# Mutations in a helical minibinder against an Erysipelotrichales dUTP diphosphatase

The binder covered a mostly helical surface of the dUTP diphosphatase from Erysipelotrichales. Aromatic and aliphatic side chains made up much of this patch, alongside several charged and polar residues and a loop carrying a lysine, a histidine and a tryptophan. The starting design, an 82-residue minibinder, laid its first and second helices across it.

Target sequence: MIEQLHELLEMQRVLDEAILKEHGNVYDEKIAEQMKIALFVELGELMNEMPTKFKHWKKTAKDNREAALVEYVDALHFALSLTNHTVQRGKYDDDYEEYSDLVHLDYSWILYSIMHECCSPDANLKMILGHLFILGNKLGFTWDEVYQVYKAKNQVNYERLANGY

Starting binder sequence: SIMDMVFTLMEAVVDGADQLAAYIANSSDDDDEETADEANELLLQAMMGITDLAKMDDDDEDAEEKFEEILDIIDEAEDLLR

Backbone model:
Amino acid sequence: MIEQLHELLEMQRVLDEAILKEHGNVYDEKIAEQMKIALFVELGELMNEMPTKFKHWKKTAKDNREAALVEYVDALHFALSLTNHTVQRGKYDDDYEEYSDLVHLDYSWILYSIMHECCSPDANLKMILGHLFILGNKLGFTWDEVYQVYKAKNQVNYERLANGY
Amino acid sequence: SIMDMVFTLMEAVVDGADQLAAYIANSSDDDDEETADEANELLLQAMMGITDLAKMDDDDEDAEEKFEEILDIIDEAEDLLR
Repeated sequence: MIEQLHELLEMQRVLDEAILKEHGNVYDEKIAEQMKIALFVELGELMNEMPTKFKHWKKTAKDNREAALVEYVDALHFALSLTNHTVQRGKYDDDYEEYSDLVHLDYSWILYSIMHECCSPDANLKMILGHLFILGNKLGFTWDEVYQVYKAKNQVNYERLANGY
Repeated sequence: SIMDMVFTLMEAVVDGADQLAAYIANSSDDDDEETADEANELLLQAMMGITDLAKMDDDDEDAEEKFEEILDIIDEAEDLLR
């Protein structure tokens, strides 16, 4: 897992640099704020696809696991981007033992924790990624399917940039 | 701007969640637990509203109405926790 995670962080770093170069931008606090908002858009879409998990207020809601996995991976892209903004290349060494107790929390508290990290002026942005992994575990997504879906989407995005799209 | 509205609401939800955590820490019976569950559902609804607001264009004339609707939901949650 950790070796594959370092691979994903590097893949995301390469994609982000390519996108920034195409638009003549640098990764600064304004870009980080945009990534935080994009993260919450995708988390909201994830909640829309898994209403039975989030104590939904709608009576006839149904989960859509396939759509939810896509939204989760979309959120993962932004979480990886934010982590790369604060962690030096190759230096991510997150210990999931600190997050193991979070598996017992209701989904809402994991979401509130992610939101707190996005809003805090002294936030540890790498903790967003850890909370997202616990969320994925609670939703029953396997690492293998998350890893494969991410790589497929990243490859499509990179090919679009390379072809001028 | 939409971005400013979204971050304002995110901060409001975080403050509400902090109040919810404090309420739960001081509660001990089933009625308090039911009240905490109601506030939690409202804060989740506010989060969903923030997602909807974040997708609006900056010049969408309904954005201010949406912002106020989300604030009202958060205020309702905080009223339960008082």

All structures and outcomes here were computed, with designs ranked on their predicted interfaces and nothing measured in the laboratory. Each step added mutations to the baseline, meaning the best design up to that point, and was compared with it.

Step 1. With M10E and E11S in helix 1, predicted affinity fell sharply. Binder M10 had rested against target F40, M115 and C119, and the glutamate sat among the same residues. The serine at position 11 hardly reached target C119, which E11 had contacted, and binder V6 came away from target I37. Placing a carboxylate in nonpolar surroundings, with no positive partner, was probably the larger cost, although the two mutations were not tested separately. Neither was kept.

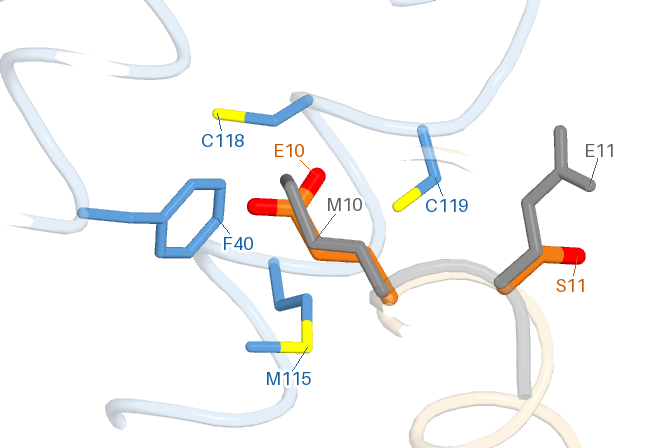
M10E and E11S beside target F40, M115, C118 and C119, with old side chains in gray, new ones in orange and target residues in blue. In every panel, a dashed line is a polar contact in that particular model; the description keeps to bonds found in a majority of the models.

Step 2. The variant carrying M10W in helix 1 and N40Q in helix 2 ranked far worse, and the starting design remained the baseline. Binder N40 had been hydrogen bonded to target S108 and Y112, while M10 lay against target F40, M115 and C119. The variant could not be placed reliably on the target, so its contacts were unknown. Tryptophan may have been too bulky for the space a flexible methionine had filled, or glutamine's extra methylene may have moved the amide away from its partners.

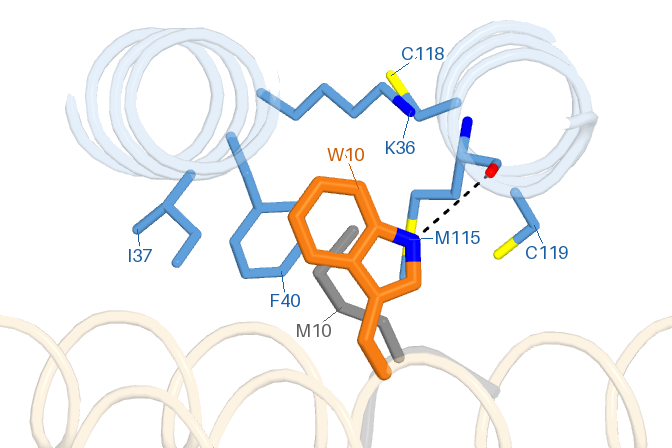
M10W shown with target K36, I37, F40, M115, C118 and C119.

Step 3. V14F and A17K, about a turn apart on helix 1, were predicted to weaken binding greatly and were dropped. In the baseline, binder V14 touched target M115 and H116, and A17 faced target Y112. The prediction gave no dependable arrangement for the mutated complex. Both mutations put a large side chain where a small one had already reached the target, so crowding was a plausible cause.

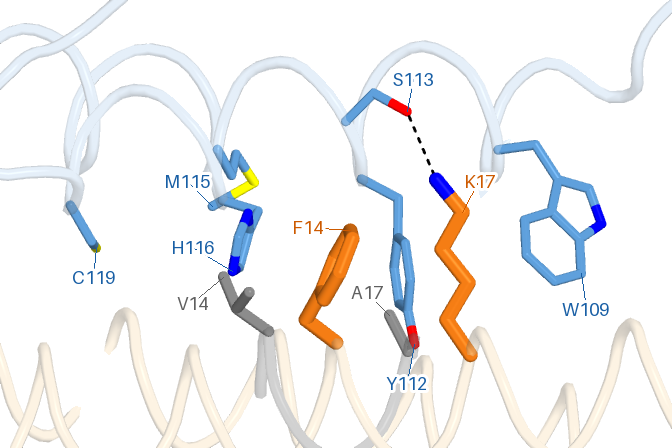
V14F and A17K near target W109, Y112, S113, M115, H116 and C119.

Step 4. Combining V6Y in helix 1 with M48I in helix 2 gave a design that ranked far below the baseline. The tyrosine met target I37, as the valine had. Binder M48 had contacted target G44 and M47, whereas the isoleucine contacted target M47 and K55, and binder F7 lost touch with target E33 and K36. The tyrosine ring may have disturbed its neighbour F7, or the beta-branched isoleucine may have fitted its helix poorly, but these modest contact changes did not explain so large a drop. Both mutations were discarded.

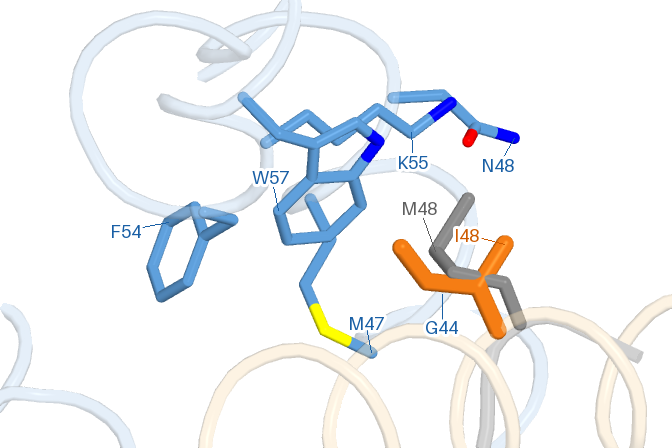
M48I among target G44, M47, N48, F54, K55 and W57.

Step 5. L20Y in helix 1 and K55Y in helix 2 lowered predicted affinity steeply, leaving the baseline unchanged. Binder L20 had leaned on target W109, and binder K55 had lain along target V41 while forming a salt bridge with target E45. The variant's position on the target was too uncertain to read new contacts from it. Tyrosine could not supply the charge for that salt bridge, which may have mattered, as may the added ring at position 20.

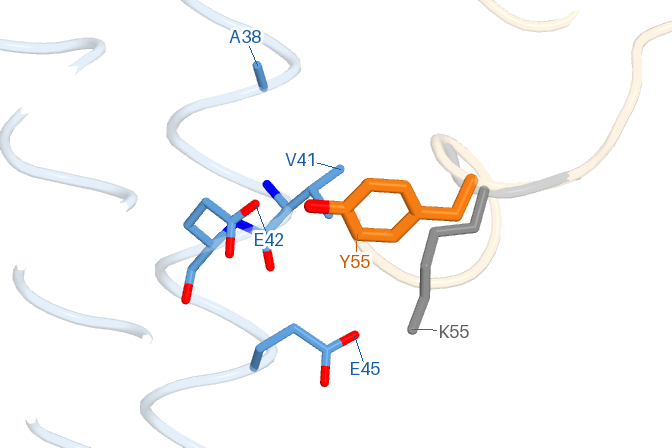
Binder mutation K55Y, overlaid on the earlier design's pose, with target A38, V41, E42 and E45.

Step 6. After M3F in helix 1 and T51K in helix 2, the design ranked far worse and was set aside. The phenylalanine kept the methionine's contacts with target Q34 and I37 and added K30. Binder T51 had sat against target V41 and G44; the lysine kept V41, left G44 and formed a salt bridge with target E45. The binder as a whole shifted, however. It made new contacts with target I37, F40 and H56, but binder M10 and V13 both left target M115, and V13 also left target Y112. The local gains apparently did not make up for the disturbed hydrophobic packing.

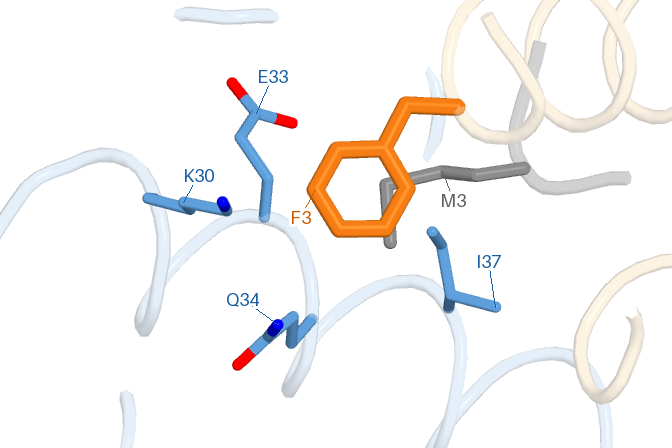
M3F next to target K30, E33, Q34 and I37.

Step 7. The helix 1 pair M10V and V14S brought a large fall in predicted affinity and was not retained. Valine at position 10 still reached target F40, M115 and C119, though with a smaller side chain than methionine. Serine at position 14 only grazed target H116, where V14 had contacted both M115 and H116, and binder K55 drew away from target V41. A likely reading was that too little nonpolar surface remained to cover the area around target M115.

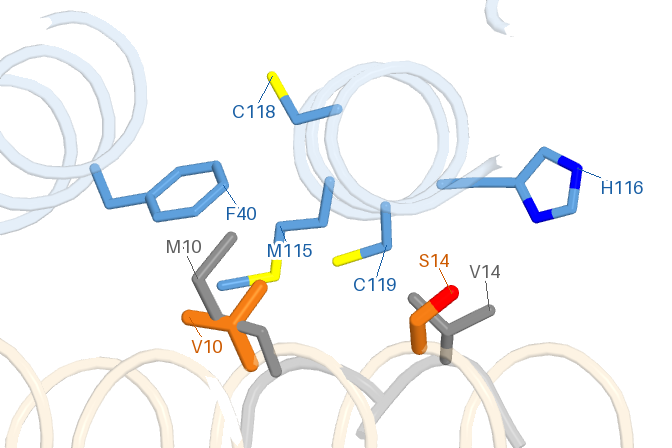
M10V and V14S facing target F40, M115, H116, C118 and C119.

Step 8. F7M in helix 1 and M48L in helix 2 were predicted to strengthen binding, and both entered the baseline. Methionine at position 7 kept target E33 and I37 but gave up the phenylalanine's contact with K36. Leucine at position 48 kept target M47 and exchanged G44 for the target's loop residues K55 and W57. Elsewhere, binder L44 gained target Y112 and binder I50 gained target F40. The two helices may have settled more comfortably with these differently shaped hydrophobic residues, but the gain could not be assigned to either mutation alone.

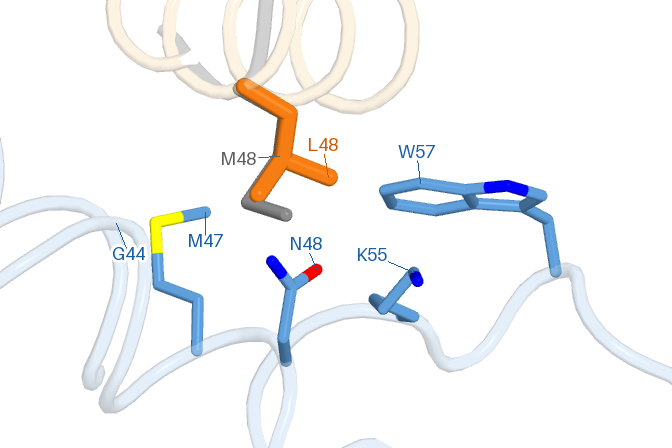
M48L with target G44, M47, N48, K55 and W57.

Step 9. With V14M and L20F, both in helix 1, the design ranked worse, so the step 8 baseline stood. The methionine touched target M115, H116 and C119, just as V14 did in that baseline. The phenylalanine kept the leucine's contact with target W109 and added Y112, while binder L48 picked up target G44. Along helix 1, however, binder M3 lost target Q34, M10 lost target M115 and E11 lost target C119. The larger side chains may have propped other parts of the helix away from the surface.

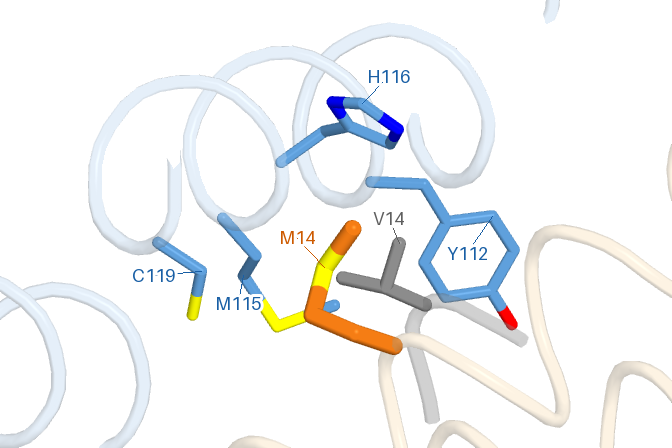
V14M alongside target Y112, M115, H116 and C119.

Step 10. E11K in helix 1 and L48A in helix 2 left predicted affinity essentially unchanged, and they were not carried forward. Lysine contacted target C119 as the glutamate had. Alanine gave up the leucine's packing against target M47 and W57 and only brushed target K55. Either that packing contributed little, or its loss was offset by a benefit from reversing the charge at position 11.

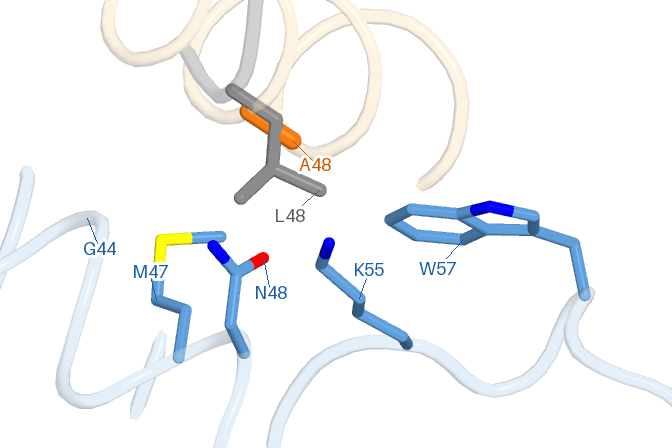
L48A opposite target G44, M47, N48, K55 and W57.

Step 11. Introducing V14T in helix 1 and T51R in helix 2 was predicted to weaken binding severely, and the baseline stayed as it was. Threonine at position 14 held on to target M115 and H116 but lost C119. Arginine at position 51 kept target V41, left G44 and formed a salt bridge with target E45, while binder L44 and L48 lost target W57 and K55, respectively. As in step 6, a long cation at position 51 reached E45 while packing suffered elsewhere, suggesting that the site suited a compact residue. The hydroxyl introduced near target M115 may have added to the cost.

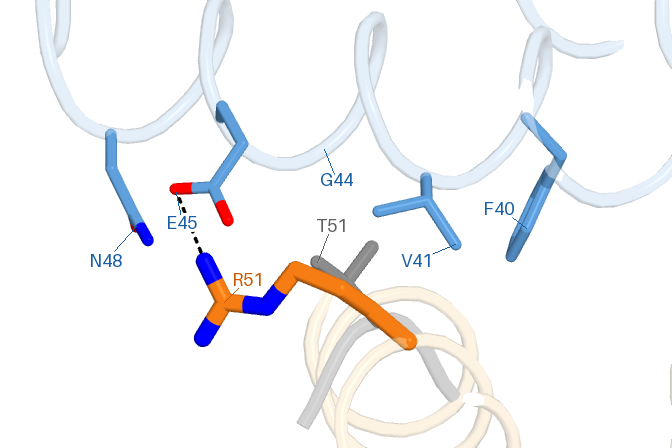
T51R shown with target F40, V41, G44, E45 and N48.

Step 12. With E11R in helix 1 and E41D in helix 2, predicted affinity rose, and this variant became the baseline. Arginine retained the contact with target C119. Aspartate stayed against target W57 but lacked the glutamate's hydrogen bond to target H56, and binder L48 gained target G44. These contacts did not clearly account for the improvement. A positive charge at position 11 may have helped this very acidic binder, which would also fit step 10, but neither step isolated that change.

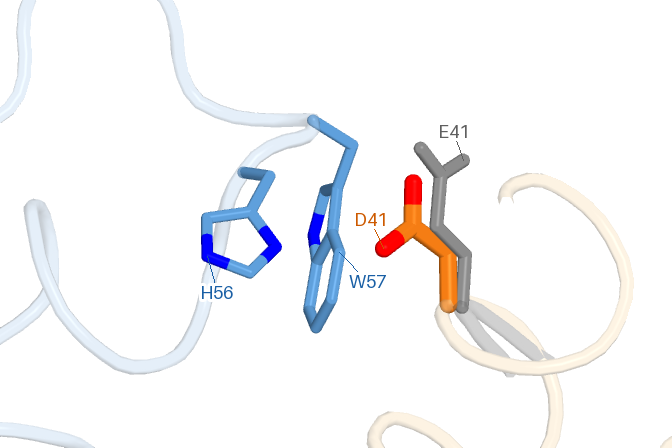
E41D beside target H56 and W57.

Step 13. D37A, I50G and T51V, all in helix 2, produced a design that ranked better, and all three were adopted. Position 37 made no lasting contact with the target before or after. Glycine at position 50 largely gave up the isoleucine's contact with target F40, but valine at position 51 reached that ring while keeping target V41 and G44. Binder V6 also gained target F40, and binder M47 gained target M47 while losing Y112. Replacing threonine's hydroxyl with a methyl plausibly suited this nonpolar spot without adding bulk, although the lost charge at 37 or the space freed at 50 could also have contributed.

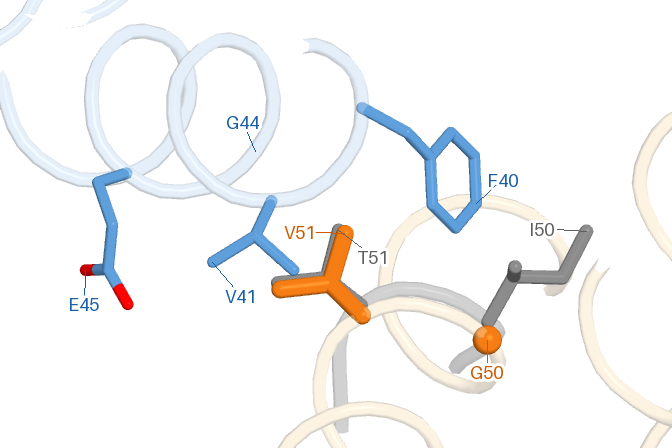
I50G and T51V near target F40, V41, G44 and E45.

Step 14. V6P in helix 1, together with L44Y and Q45N in helix 2, lowered predicted affinity, and none was kept. Proline retained target I37 but lost F40, and nearby binder M3 came off target E33, Q34 and I37. Proline cannot donate a backbone hydrogen bond, so it may have distorted the start of the helix. Binder L44 had packed against target M47, W57, S108 and Y112. The tyrosine kept W57 and S108, lost M47, lay against target F54 and hydrogen bonded to its backbone, and met Y112 through a backbone hydrogen bond. Asparagine at position 45 scarcely reached target W57, where the longer glutamine had rested. Any benefit from the new hydrogen bonds appeared to be outweighed.

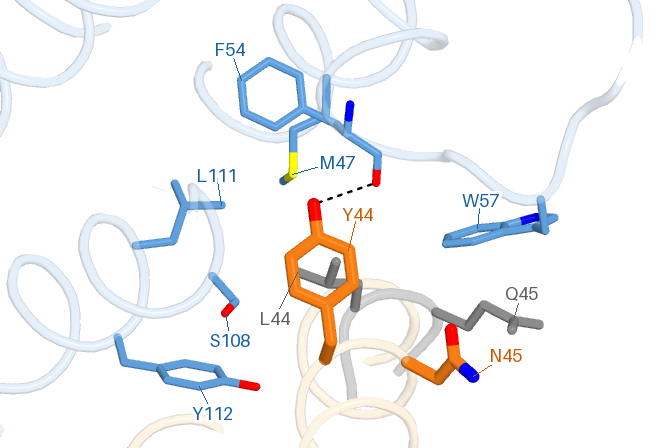
L44Y and Q45N among target M47, F54, W57, S108, L111 and Y112.

Step 15. The design with L20F in helix 1 and N40F in helix 2 ranked far worse and did not replace the baseline. Position 20 contacted target W109 with either side chain. Phenylalanine at position 40 lay against target S108 and W109, without the asparagine's hydrogen bonds to S108 and Y112 or its packing against Y112. Binder M3, D4 and M7 also moved away from target E33, which removed some packing along with a close pair of negative charges. Because L20F had been part of a milder decline in step 9, the lost hydrogen bonds were the likelier main cause, though the baselines differed.

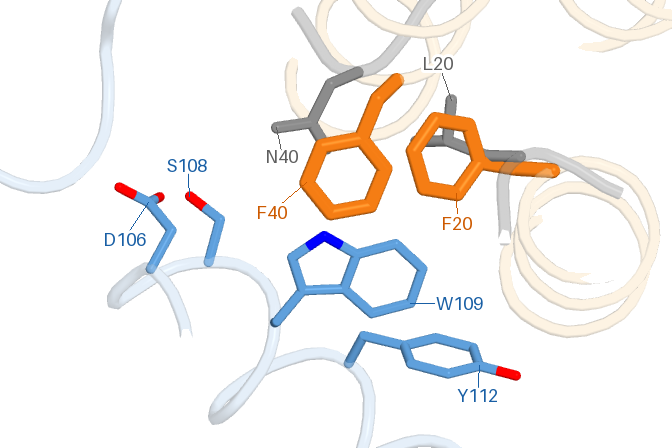
L20F and N40F with target D106, S108, W109 and Y112.

The best design overall was the one from step 13, carrying F7M, E11R, D37A, E41D, M48L, I50G and T51V. It ranked far better than the starting design, and its interface was predicted with confidence.

Final binder sequence: SIMDMVMTLMRAVVDGADQLAAYIANSSDDDDEETAAEANDLLLQAMLGGVDLAKMDDDDEDAEEKFEEILDIIDEAEDLLR

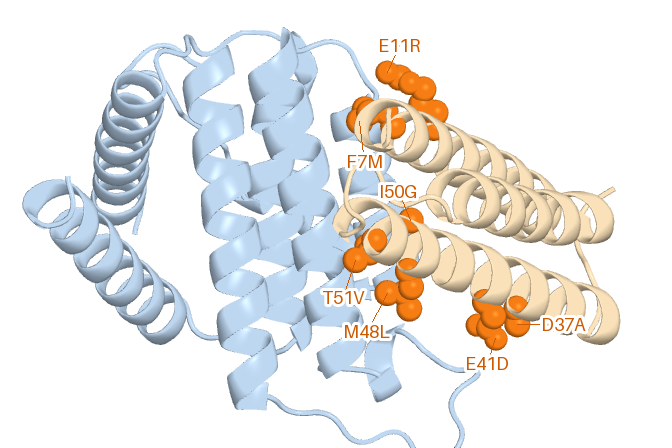
The whole final complex, with the target in pale blue, the binder in pale orange and the side chains that differ from the start as orange spheres.

Taken together, the predictions favored two closely fitting, mostly hydrophobic helical faces with a few polar anchors. Since mutations always came in groups, the preferences at single positions remained inferences. On helix 1, binder M3, V6 and M7 covered target I37, and a flexible, nonpolar M10 lay against target F40, M115 and C119. Compact V13, V14 and A17 covered the stretch formed by target Y112, M115 and H116, while L20 and A21 met target W109. Arginine appeared to suit position 11, and in the final model it hydrogen bonded to the backbone of target C119.

On helix 2, the predictions favored asparagine at position 40 for hydrogen bonds to target S108 and Y112. Hydrophobic binder residues L43, L44 and M47 spanned the surface between target F40, W57 and Y112, with leucine at 48 beside them, although alanine was tolerated there in one pairing. A small nonpolar residue suited position 51 over target V41 and G44, and binder K55 supplied the salt bridge to target E45.

The predictions went against designs with charge or a marked change of size at position 10, larger or more polar residues at 14, lysine at 17, aromatic rings at 20, proline or tyrosine at 6, long cations at 51, or the tested replacements of binder N40 and K55. Variants that gained a salt bridge or hydrogen bond while losing established packing elsewhere ranked worse.